A tryptophan on a loop of the target, a GrpB family protein, stood out in this site, with aromatic side chains on one side of it and acidic ones on the other. The starting design was an 87-residue minibinder of three helices. All structures and changes in binding described here were computed, and none was measured at the bench.

Target sequence: MTSNHDHSNMASTSEERLQKATVGELKPHNTSITLQDYDPHWPKLFEQEAERIRSILGNKVLQLEHVGSTSVPGLCAKPIIDMLLVVENSADETAYVPDLEEEGYTLHIREPDWFEHRLFQGPDTAINLHVFSQGTSEIDRMLLFRNWLKANESDRDVYAQVKRSLAQHQWRHVQDYADAKDSIVKEIMERANAVKRND

Starting binder sequence: SLKERALEYAYQEIDPLFDYFDFVLVYAEKGKDIKLKYIKESIEDLENLIEEVEAIEDLEELEKVLNAHFDRAEARKAEHNEALRKQ

The predicted pose of the binder on its target:
């Protein structure tokens, strides 16, 4: 029996690394996700995905919230539904990761050194599913921001104005975009925290 | 082709990174600056990668550029994780 000589080029290191770095299935880059006026269907999309996640995880779901700009009626947003999932211990991935992945969620970000945060992307809807352990301070911040903008029309309108202004510019440098947005977010959160402290 | 896959990878990674940047910008308090730096540099590296890959005709040069990108990404992630641990 003669040995088989495989003269095909070995897969290059770059091709292997590219394949490993690709999260989920590659999707064609053919659609820009842009800022839209508030869509009252966004809460319905949240509820649909929330029902699915509760069905998948059952009593492991300690809290499941619609957060981010799409959770604030009247606020313009990119049509990406941000969801906050609270579990007992987000570091215990066996409790929730395989079940979510079986249903098409893709674990995109793992941050053991930052609150054991996990970020999943949804399979069908533009979903960002953020997972934290119960008691994590970032949960309170996410809810405070949402609740403040829902209740404070003035800050909601100013935030929307800044978002629309940023969307009109083609930002070539992430730093310029970051600086413009960080200023208004800091002001909003300072006001929200000051009111919370005085209550 | 490798070029097409490289471009699809880079575009696929940038949009979620912008969304994640917005998340950190709004919600993070502990480790915020460390995380923003990591995400900003990751987006900039991918934007530069897109420009480089679009201009490249030679497969060997494309492979070198991709490997350099991944080397930087791995080093950046390690630096980021270390900075968070030190905080």
């Amino acid at each position: 029996m003669t040995s088989n000589h495989d003269h095909s080029n070995m897969a290059s290191t770059s091709e292997e690394r590219l394949q490993k770095a690709t999260v989920g299935e590659l999707k064609p880059h053919n659609t820009s996700i842009t800022l839209q006026d508030y869509d009252p269907h966004w809460p319905k999309l949240f509820e649909q995905e929330a029902e699915r996640i509760r069905s998948i995880l059952g009593n492991k779901v300690l809290q499941l919230e619609h957060v981010g700009s799409t959770s604030v009626p009247g606020l313009c947003a990119k049509p990406i539904i941000d969801m906050l999932l609270v579990v007992e211990n987000s570091a215990d991935e066996t409790a929730y990761v395989p079940d979510l992945e079986e249903e098409g969620y893709t674990l995109h970000i793992r941050e053991p050194d930052w609150f054991e945060h996990r970020l999943f992307q949804g399979p069908d809807t533009a979903i960002n599913l953020h997972v934290f352990s119960q008691g994590t301070s970032e949960i309170d911040r996410m809810l405070l921001f949402r609740n403040w903008l829902k209740a404070n029309e003035s800050d909601r309108d100013v935030y929307a104005q800044v978002k629309r202004s940023l969307a009109q510019h083609q930002w070539r440098h992430v730093q310029d975009y970051a600086d413009a947005k960080d200023s208004i977010v800091k002001e909003i959160m300072e006001r929200a925290n000051a009111v919370k402290r005085n209550d | 082709s490798l070029k097409e896959r490289a471009l699809e990878y880079a575009y696929q990674e940038i949009d979620p990174l912008f969304d994640y940047f917005d998340f950190v910008l709004v919600y993070a308090e502990k480790g915020k600056d460390i995380k923003l730096k990591y995400i900003k540099e990751s987006i900039e590296d991918l934007e530069n990668l897109i420009e480089e890959v679009e201009a490249i005709e030679d497969l060997e040069e494309l492979e070198k550029v991709l490997n350099a990108h991944f080397d930087r990404a791995e080093a950046r992630k390690a630096e980021h994780n270390e900075a968070l641990r030190k905080q």

That tryptophan, Trp114, touched binder residues Phe23, Ala28, Lys35 and Leu84. The binder's first helix made most of the interface, while its third lay against the target's N-terminal helix around Arg17. Each variant introduced substitutions into the baseline, meaning the best binder design up to that point.

The first variant combined Gln12Leu, Asp15His and Phe70Gln. Gln12 had hydrogen-bonded to the backbone of target Val23, Asp15 had no steady partner, and Phe70 had rested on target Arg17, Leu18 and Ala21. The variant scored below the starting design. It could not be placed reliably on the target, so the cause was unclear, although a leucine side chain cannot supply glutamine's hydrogen bond.

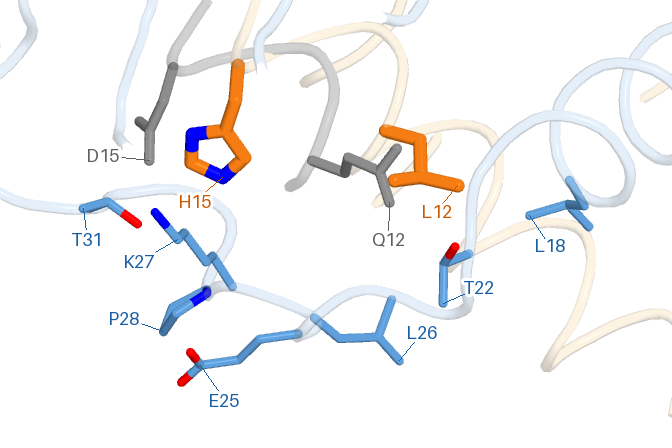
Gln12Leu and Asp15His near target Thr22, Leu26 and Pro28, with old side chains in gray, new ones in orange and target residues in blue. In every panel, a dashed line is a polar contact in that particular model; the description keeps to bonds found in a majority of the models.

Arg85Gln altered the end of the third helix, where the arginine had formed a salt bridge with target Asp113. The substitution was predicted to be damaging. Glutamine only grazed the aspartate, suggesting that a long, positive side chain suited this acidic loop.

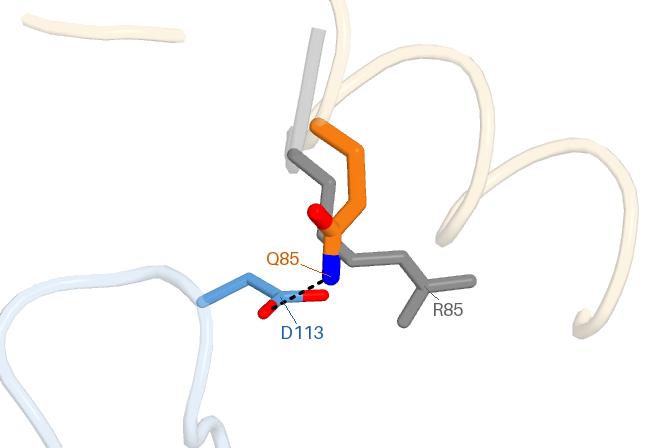
Arg85Gln beside target Asp113.

Tyr9Arg and Phe21Tyr came together in the first helix. Tyr9 had leaned on target Leu18 and Ala21, and Phe21 on target Val174, Tyr177 and Ala178. The pair outperformed the starting design in silico and became the baseline. Arg9 kept its predecessor's partners and hydrogen-bonded to the backbone of target Leu18, while Tyr21 bonded to target Asp182. Either new polar contact could have helped, but this variant did not separate them.

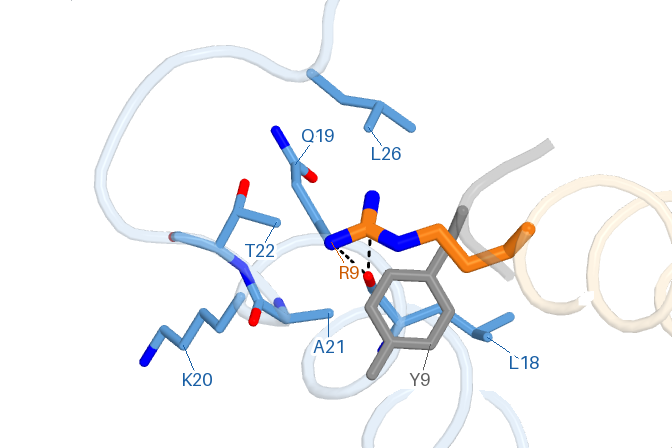
Tyr9Arg among target Leu18, Ala21 and Thr22.

The next variant carried Asp19Tyr, Tyr20Val and Lys30Met. Asp19 had paired with target Lys78, Tyr20 had met target Ile109 and Glu111, and Lys30 had contacted target Trp114 and Phe115. It scored below the baseline. Tyr19 reached target Asp82, Asn128 and His130, and Met30 preserved the loop contacts, but the salt bridge was gone and Val20 hardly reached the target. Those losses may have outweighed the gains.

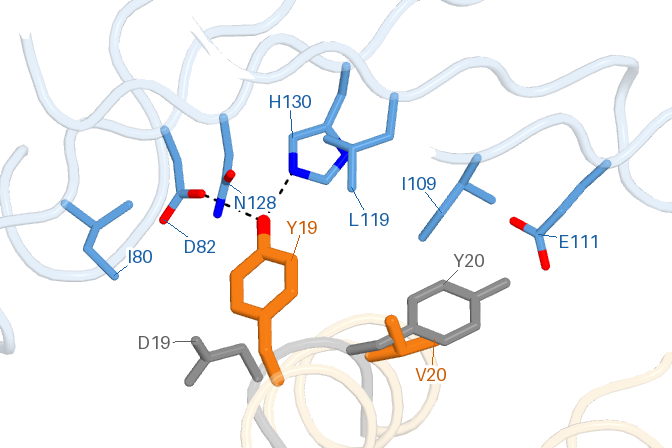
Asp19Tyr and Tyr20Val with target Asp82, Ile109, Asn128 and His130.

In the third helix, Glu63Asn replaced a residue touching target Met10 and Ala11, and Phe70Tyr one lying on target Arg17 and Leu18. The combination was predicted to be tolerated, with no gain, and was not kept. Asn63 hydrogen-bonded to target Ser14 instead, and Tyr70 packed much as phenylalanine had, apparently an even trade.

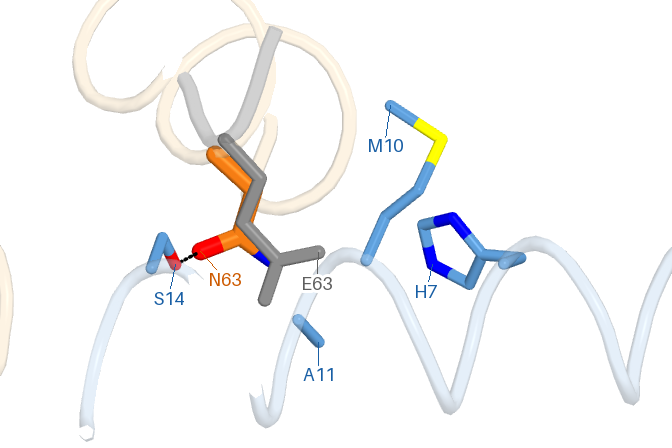
Glu63Asn near target Met10, Ala11 and Ser14.

Phe70Tyr returned alongside Pro16Ala and Ala28Glu. Pro16 had touched target His29, and Ala28, in the loop after the first helix, had sat against target Trp114. This variant underperformed in silico. Tyr70 still packed, but Ala16 had no steady contact and Glu28 lay close to target Glu111. Repulsion between the carboxylates was a plausible cause, especially as neighbouring binder residues Tyr27 and Glu29 lost hydrogen bonds.

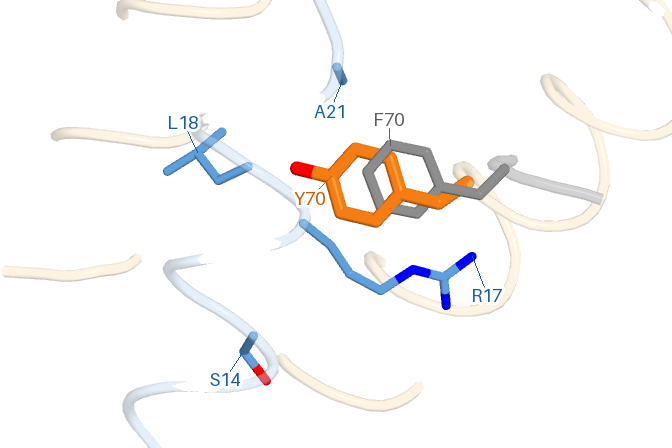
Phe70Tyr against target Arg17, Leu18 and Ala21.

Asp19Gln, Tyr21Met and Lys35Tyr followed. Asp19 and Tyr21 had bonded to target Lys78 and Asp182 respectively, while Lys35, in the second helix, had paired with target Glu111 and lain on Trp114. Together they were predicted to be damaging. All those polar links disappeared, although Gln19 found target Asn128 and the other new side chains still packed. As with Asp19Tyr, removing the charge opposite target Lys78 may have contributed.

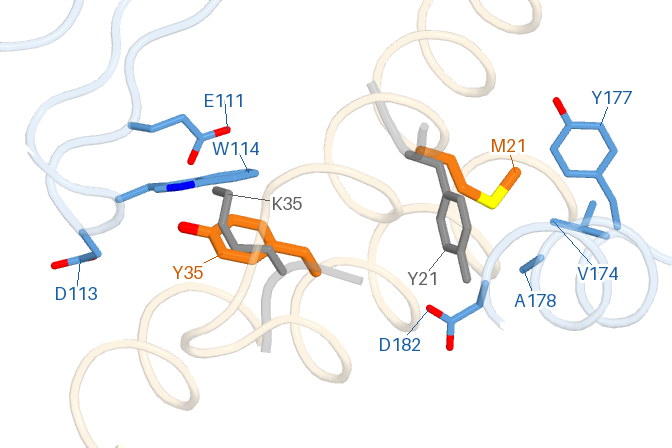
Tyr21Met and Lys35Tyr with target Glu111, Trp114, Tyr177 and Asp182.

Leu66Gly and Asp71Tyr changed the third helix, where Leu66 had brushed target Ser14 and Asp71 had formed a salt bridge with target Arg17. The variant scored far below the baseline. No trustworthy arrangement of the complex emerged, leaving no contacts to interpret. Glycine tends to destabilize helices and tyrosine lacks aspartate's charge, so either could have been responsible.

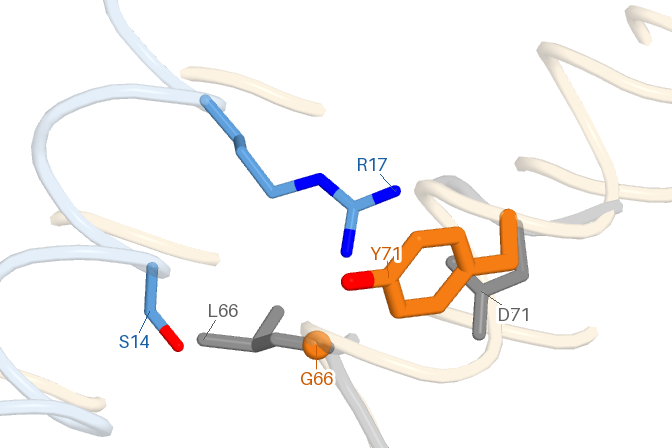
Leu66Gly and Asp71Tyr, overlaid on the baseline's pose, near target Ser14 and Arg17.

Pro16Phe, alone, replaced the first-helix proline that had touched target His29. It was predicted to be advantageous and was carried forward. The phenyl ring settled on target His108, Ile109, Leu119 and Gln121, a strand surface the proline had not reached. Covering this partly hydrophobic patch probably helped. Removing a mid-helix proline might also have mattered, though alanine had done that in a combination that scored lower.

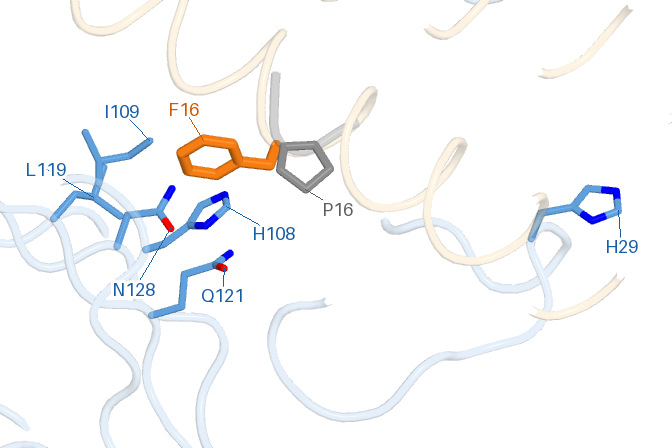
Pro16Phe with target His29, His108, Ile109, Leu119 and Gln121.

Another variant joined Tyr20Asp, Asn67Asp and Leu84His. Tyr20 had contacted target Glu111 and Leu119, Asn67 target Ser14 and Arg17, and Leu84 target Asp113 and Trp114. It underperformed the new baseline in silico. Asp67 gained a salt bridge to target Arg17, but Asp20 made almost no contact and His84 left the tryptophan. Lost hydrophobic packing, or a new acid near target Glu111, could explain the decline.

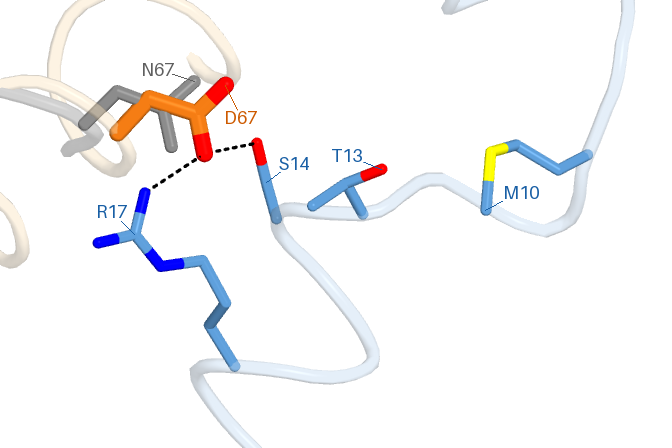
Asn67Asp beside target Ser14 and Arg17.

Arg5Val, Tyr21Leu and Lys35Asn were tested together. Arg5 had paired with target Glu15 and touched Leu26, Tyr21 had bonded to target Asp182, and Lys35 had spanned target Glu111 and Trp114. The result scored below the baseline. Leu21 still packed against target Tyr177 and Ala178, whereas Val5 and Asn35 largely fell out of contact, perhaps because they were too short.

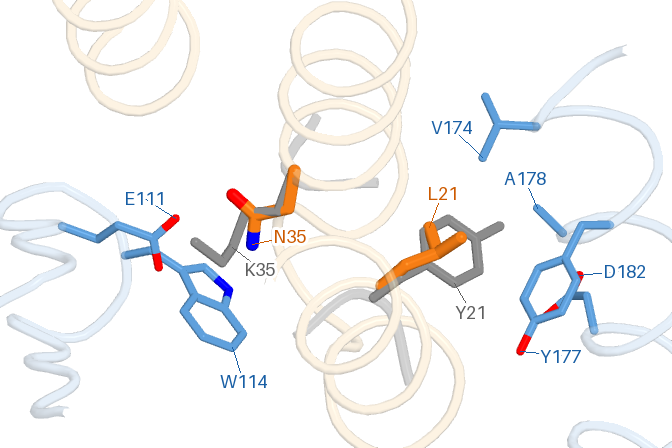
Tyr21Leu and Lys35Asn with target Glu111, Trp114, Tyr177 and Ala178.

Glu29Gln and Lys30Glu changed the charges of the binder's loop. Glu29 had engaged target Glu138 and formed a salt bridge with Arg141, and Lys30 had met target Trp114 and Phe115. The variant scored level with the baseline, which was retained. The salt bridge went, but the packing and backbone hydrogen bonds survived, implying that this loop relied more on its main chain than on these charges.

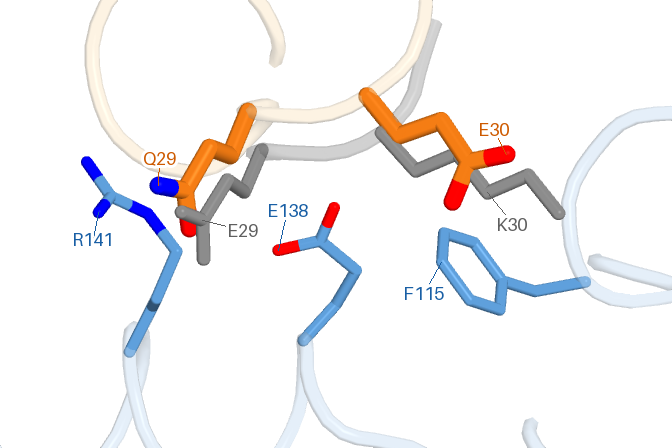
Glu29Gln and Lys30Glu near target Phe115, Glu138 and Arg141.

Phe70Tyr, Glu74Pro and Leu84Phe all fell in the third helix. Phe70 had covered target Arg17, Leu18 and Ala21, Glu74 had paired with that arginine, and Leu84 had touched target Asp113 and Trp114. The set was predicted to be damaging. Tyr70 held only target Leu18, Pro74 had no stable partner, and Phe84 lost the tryptophan. Proline may have distorted the helix, and the change at position 84 echoed the contact lost with histidine.

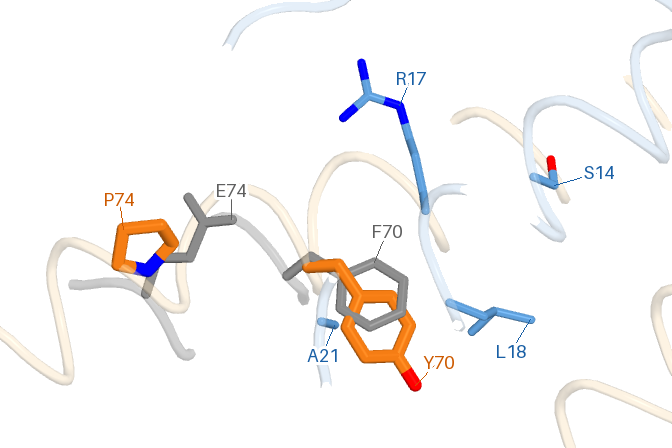
Phe70Tyr and Glu74Pro opposite target Arg17, Leu18 and Ala21.

Tyr21Phe restored the original residue, removing the hydroxyl that had bonded to target Asp182. The reversion was predicted to be tolerated, and the baseline kept its tyrosine. Phenylalanine still lay on target Tyr177 and Ala178, and binder Lys32 picked up the aspartate. The hydroxyl therefore seemed dispensable, which pointed to Tyr9Arg for the earlier gain, although the background had since changed.

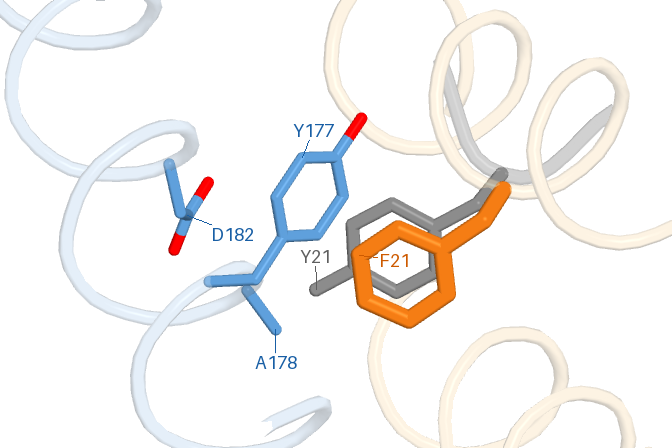
Tyr21Phe with target Tyr177, Ala178 and Asp182.

Phe70His and Glu74Lys replaced the ring lying on the target's N-terminal helix and an acid paired with its Arg17. The variant scored about the same as the baseline and was not adopted. Neither new residue held a steady contact, the binder shifted position, and its first helix lost contacts with target Glu15 and Leu26. The contacts did not explain the unchanged outcome.

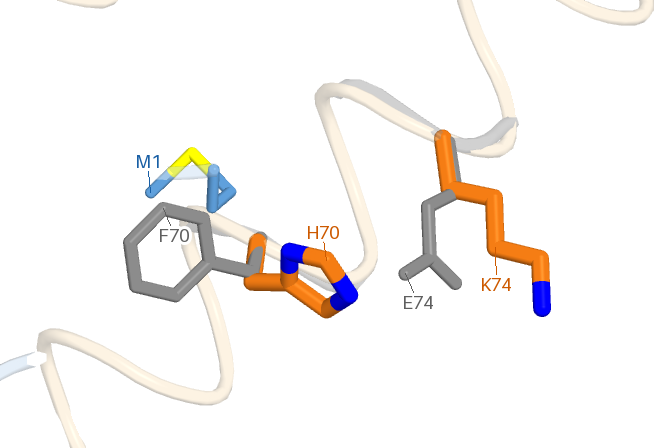
Phe70His and Glu74Lys, with the baseline binder overlaid on the variant's pose and target Met1 drawn.

Arg5Phe exchanged the arginine that had reached target Glu15 and Leu26 for an aromatic ring. It was predicted to be neutral, so arginine stayed. Phe5 nestled against target Leu18, Gln19, Thr22 and Leu26, and this packing presumably made up for the missing salt bridge.

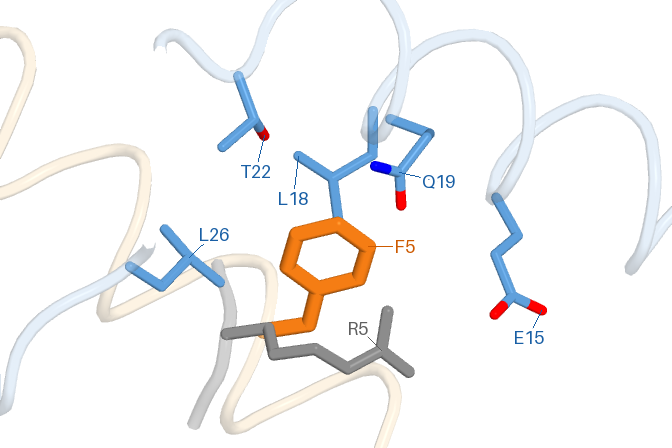
Arg5Phe among target Glu15, Leu18, Gln19, Thr22 and Leu26.

Phe23Trp, Lys35Leu and Asn81Arg placed a substitution in each helix. Phe23 had sat among target Trp114, His130, Phe132 and Met142, Lys35 had contacted target Glu111 and Trp114, and Asn81 had scarcely reached target Asp113. The variant outperformed the baseline in silico and replaced it. Trp23 kept the pocket contacts, added target His117 and hydrogen-bonded to His130. Leu35 stayed on target Trp114, and Arg81 lay on target Pro112 and formed a salt bridge with Asp113. Binder His80 took over the hydrogen bond to target Glu111 from binder Tyr20, while Tyr21 lost its bond to target Asp182. A fuller pocket and added charge pairing were both plausible reasons, but no substitution was isolated.

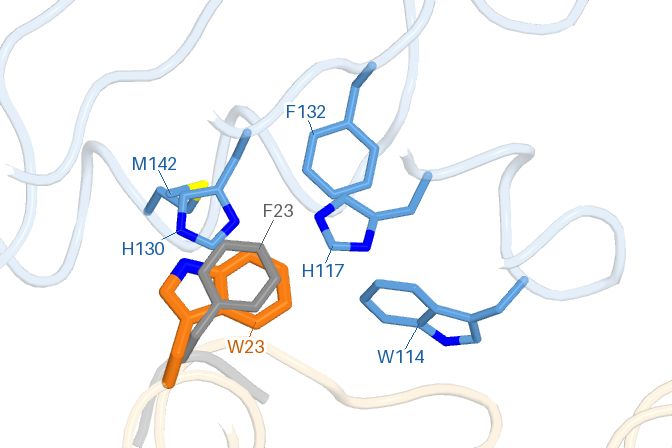
Phe23Trp among target Trp114, His117, His130, Phe132 and Met142.

This last variant was the best overall, carrying Tyr9Arg, Pro16Phe, Phe21Tyr, Phe23Trp, Lys35Leu and Asn81Arg. It scored far above the starting design, and its interface was predicted with confidence.

Final binder sequence: SLKERALERAYQEIDFLFDYYDWVLVYAEKGKDILLKYIKESIEDLENLIEEVEAIEDLEELEKVLNAHFDRAEARKAEHREALRKQ

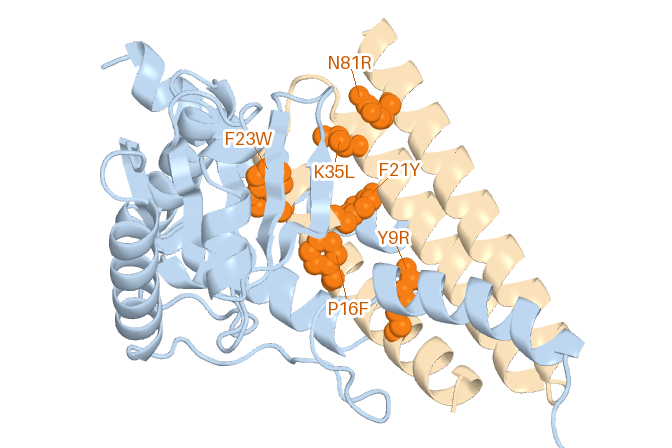
The whole final complex, with the target pale blue, the binder pale orange and side chains that differ from the start as orange spheres.

Overall, the predictions favored a first helix that presented large aromatic side chains to the target's strands. The clearest evidence was for Phe16 on the patch around target Ile109 and Leu119. Tyr20 beside it and Trp23 in the pocket by target Trp114 were supported only by combined substitutions. Near target Asp113 the predictions favored positive charge, shown directly for binder Arg85 and suggested for Arg81, along with leucines at binder positions 35 and 84 against the tryptophan. The best design also kept Asp19 opposite target Lys78 and Asp71 opposite target Arg17.

There was more freedom at binder position 21, which took phenylalanine or tyrosine, at position 5, which took arginine or phenylalanine, and in the charges at positions 29 and 30. The changes to avoid, all inferred from variants with several substitutions, were small residues at binder position 20, an acid at position 28 near target Glu111, removal of the aspartates at positions 19 and 71, and glycine or proline within the third helix.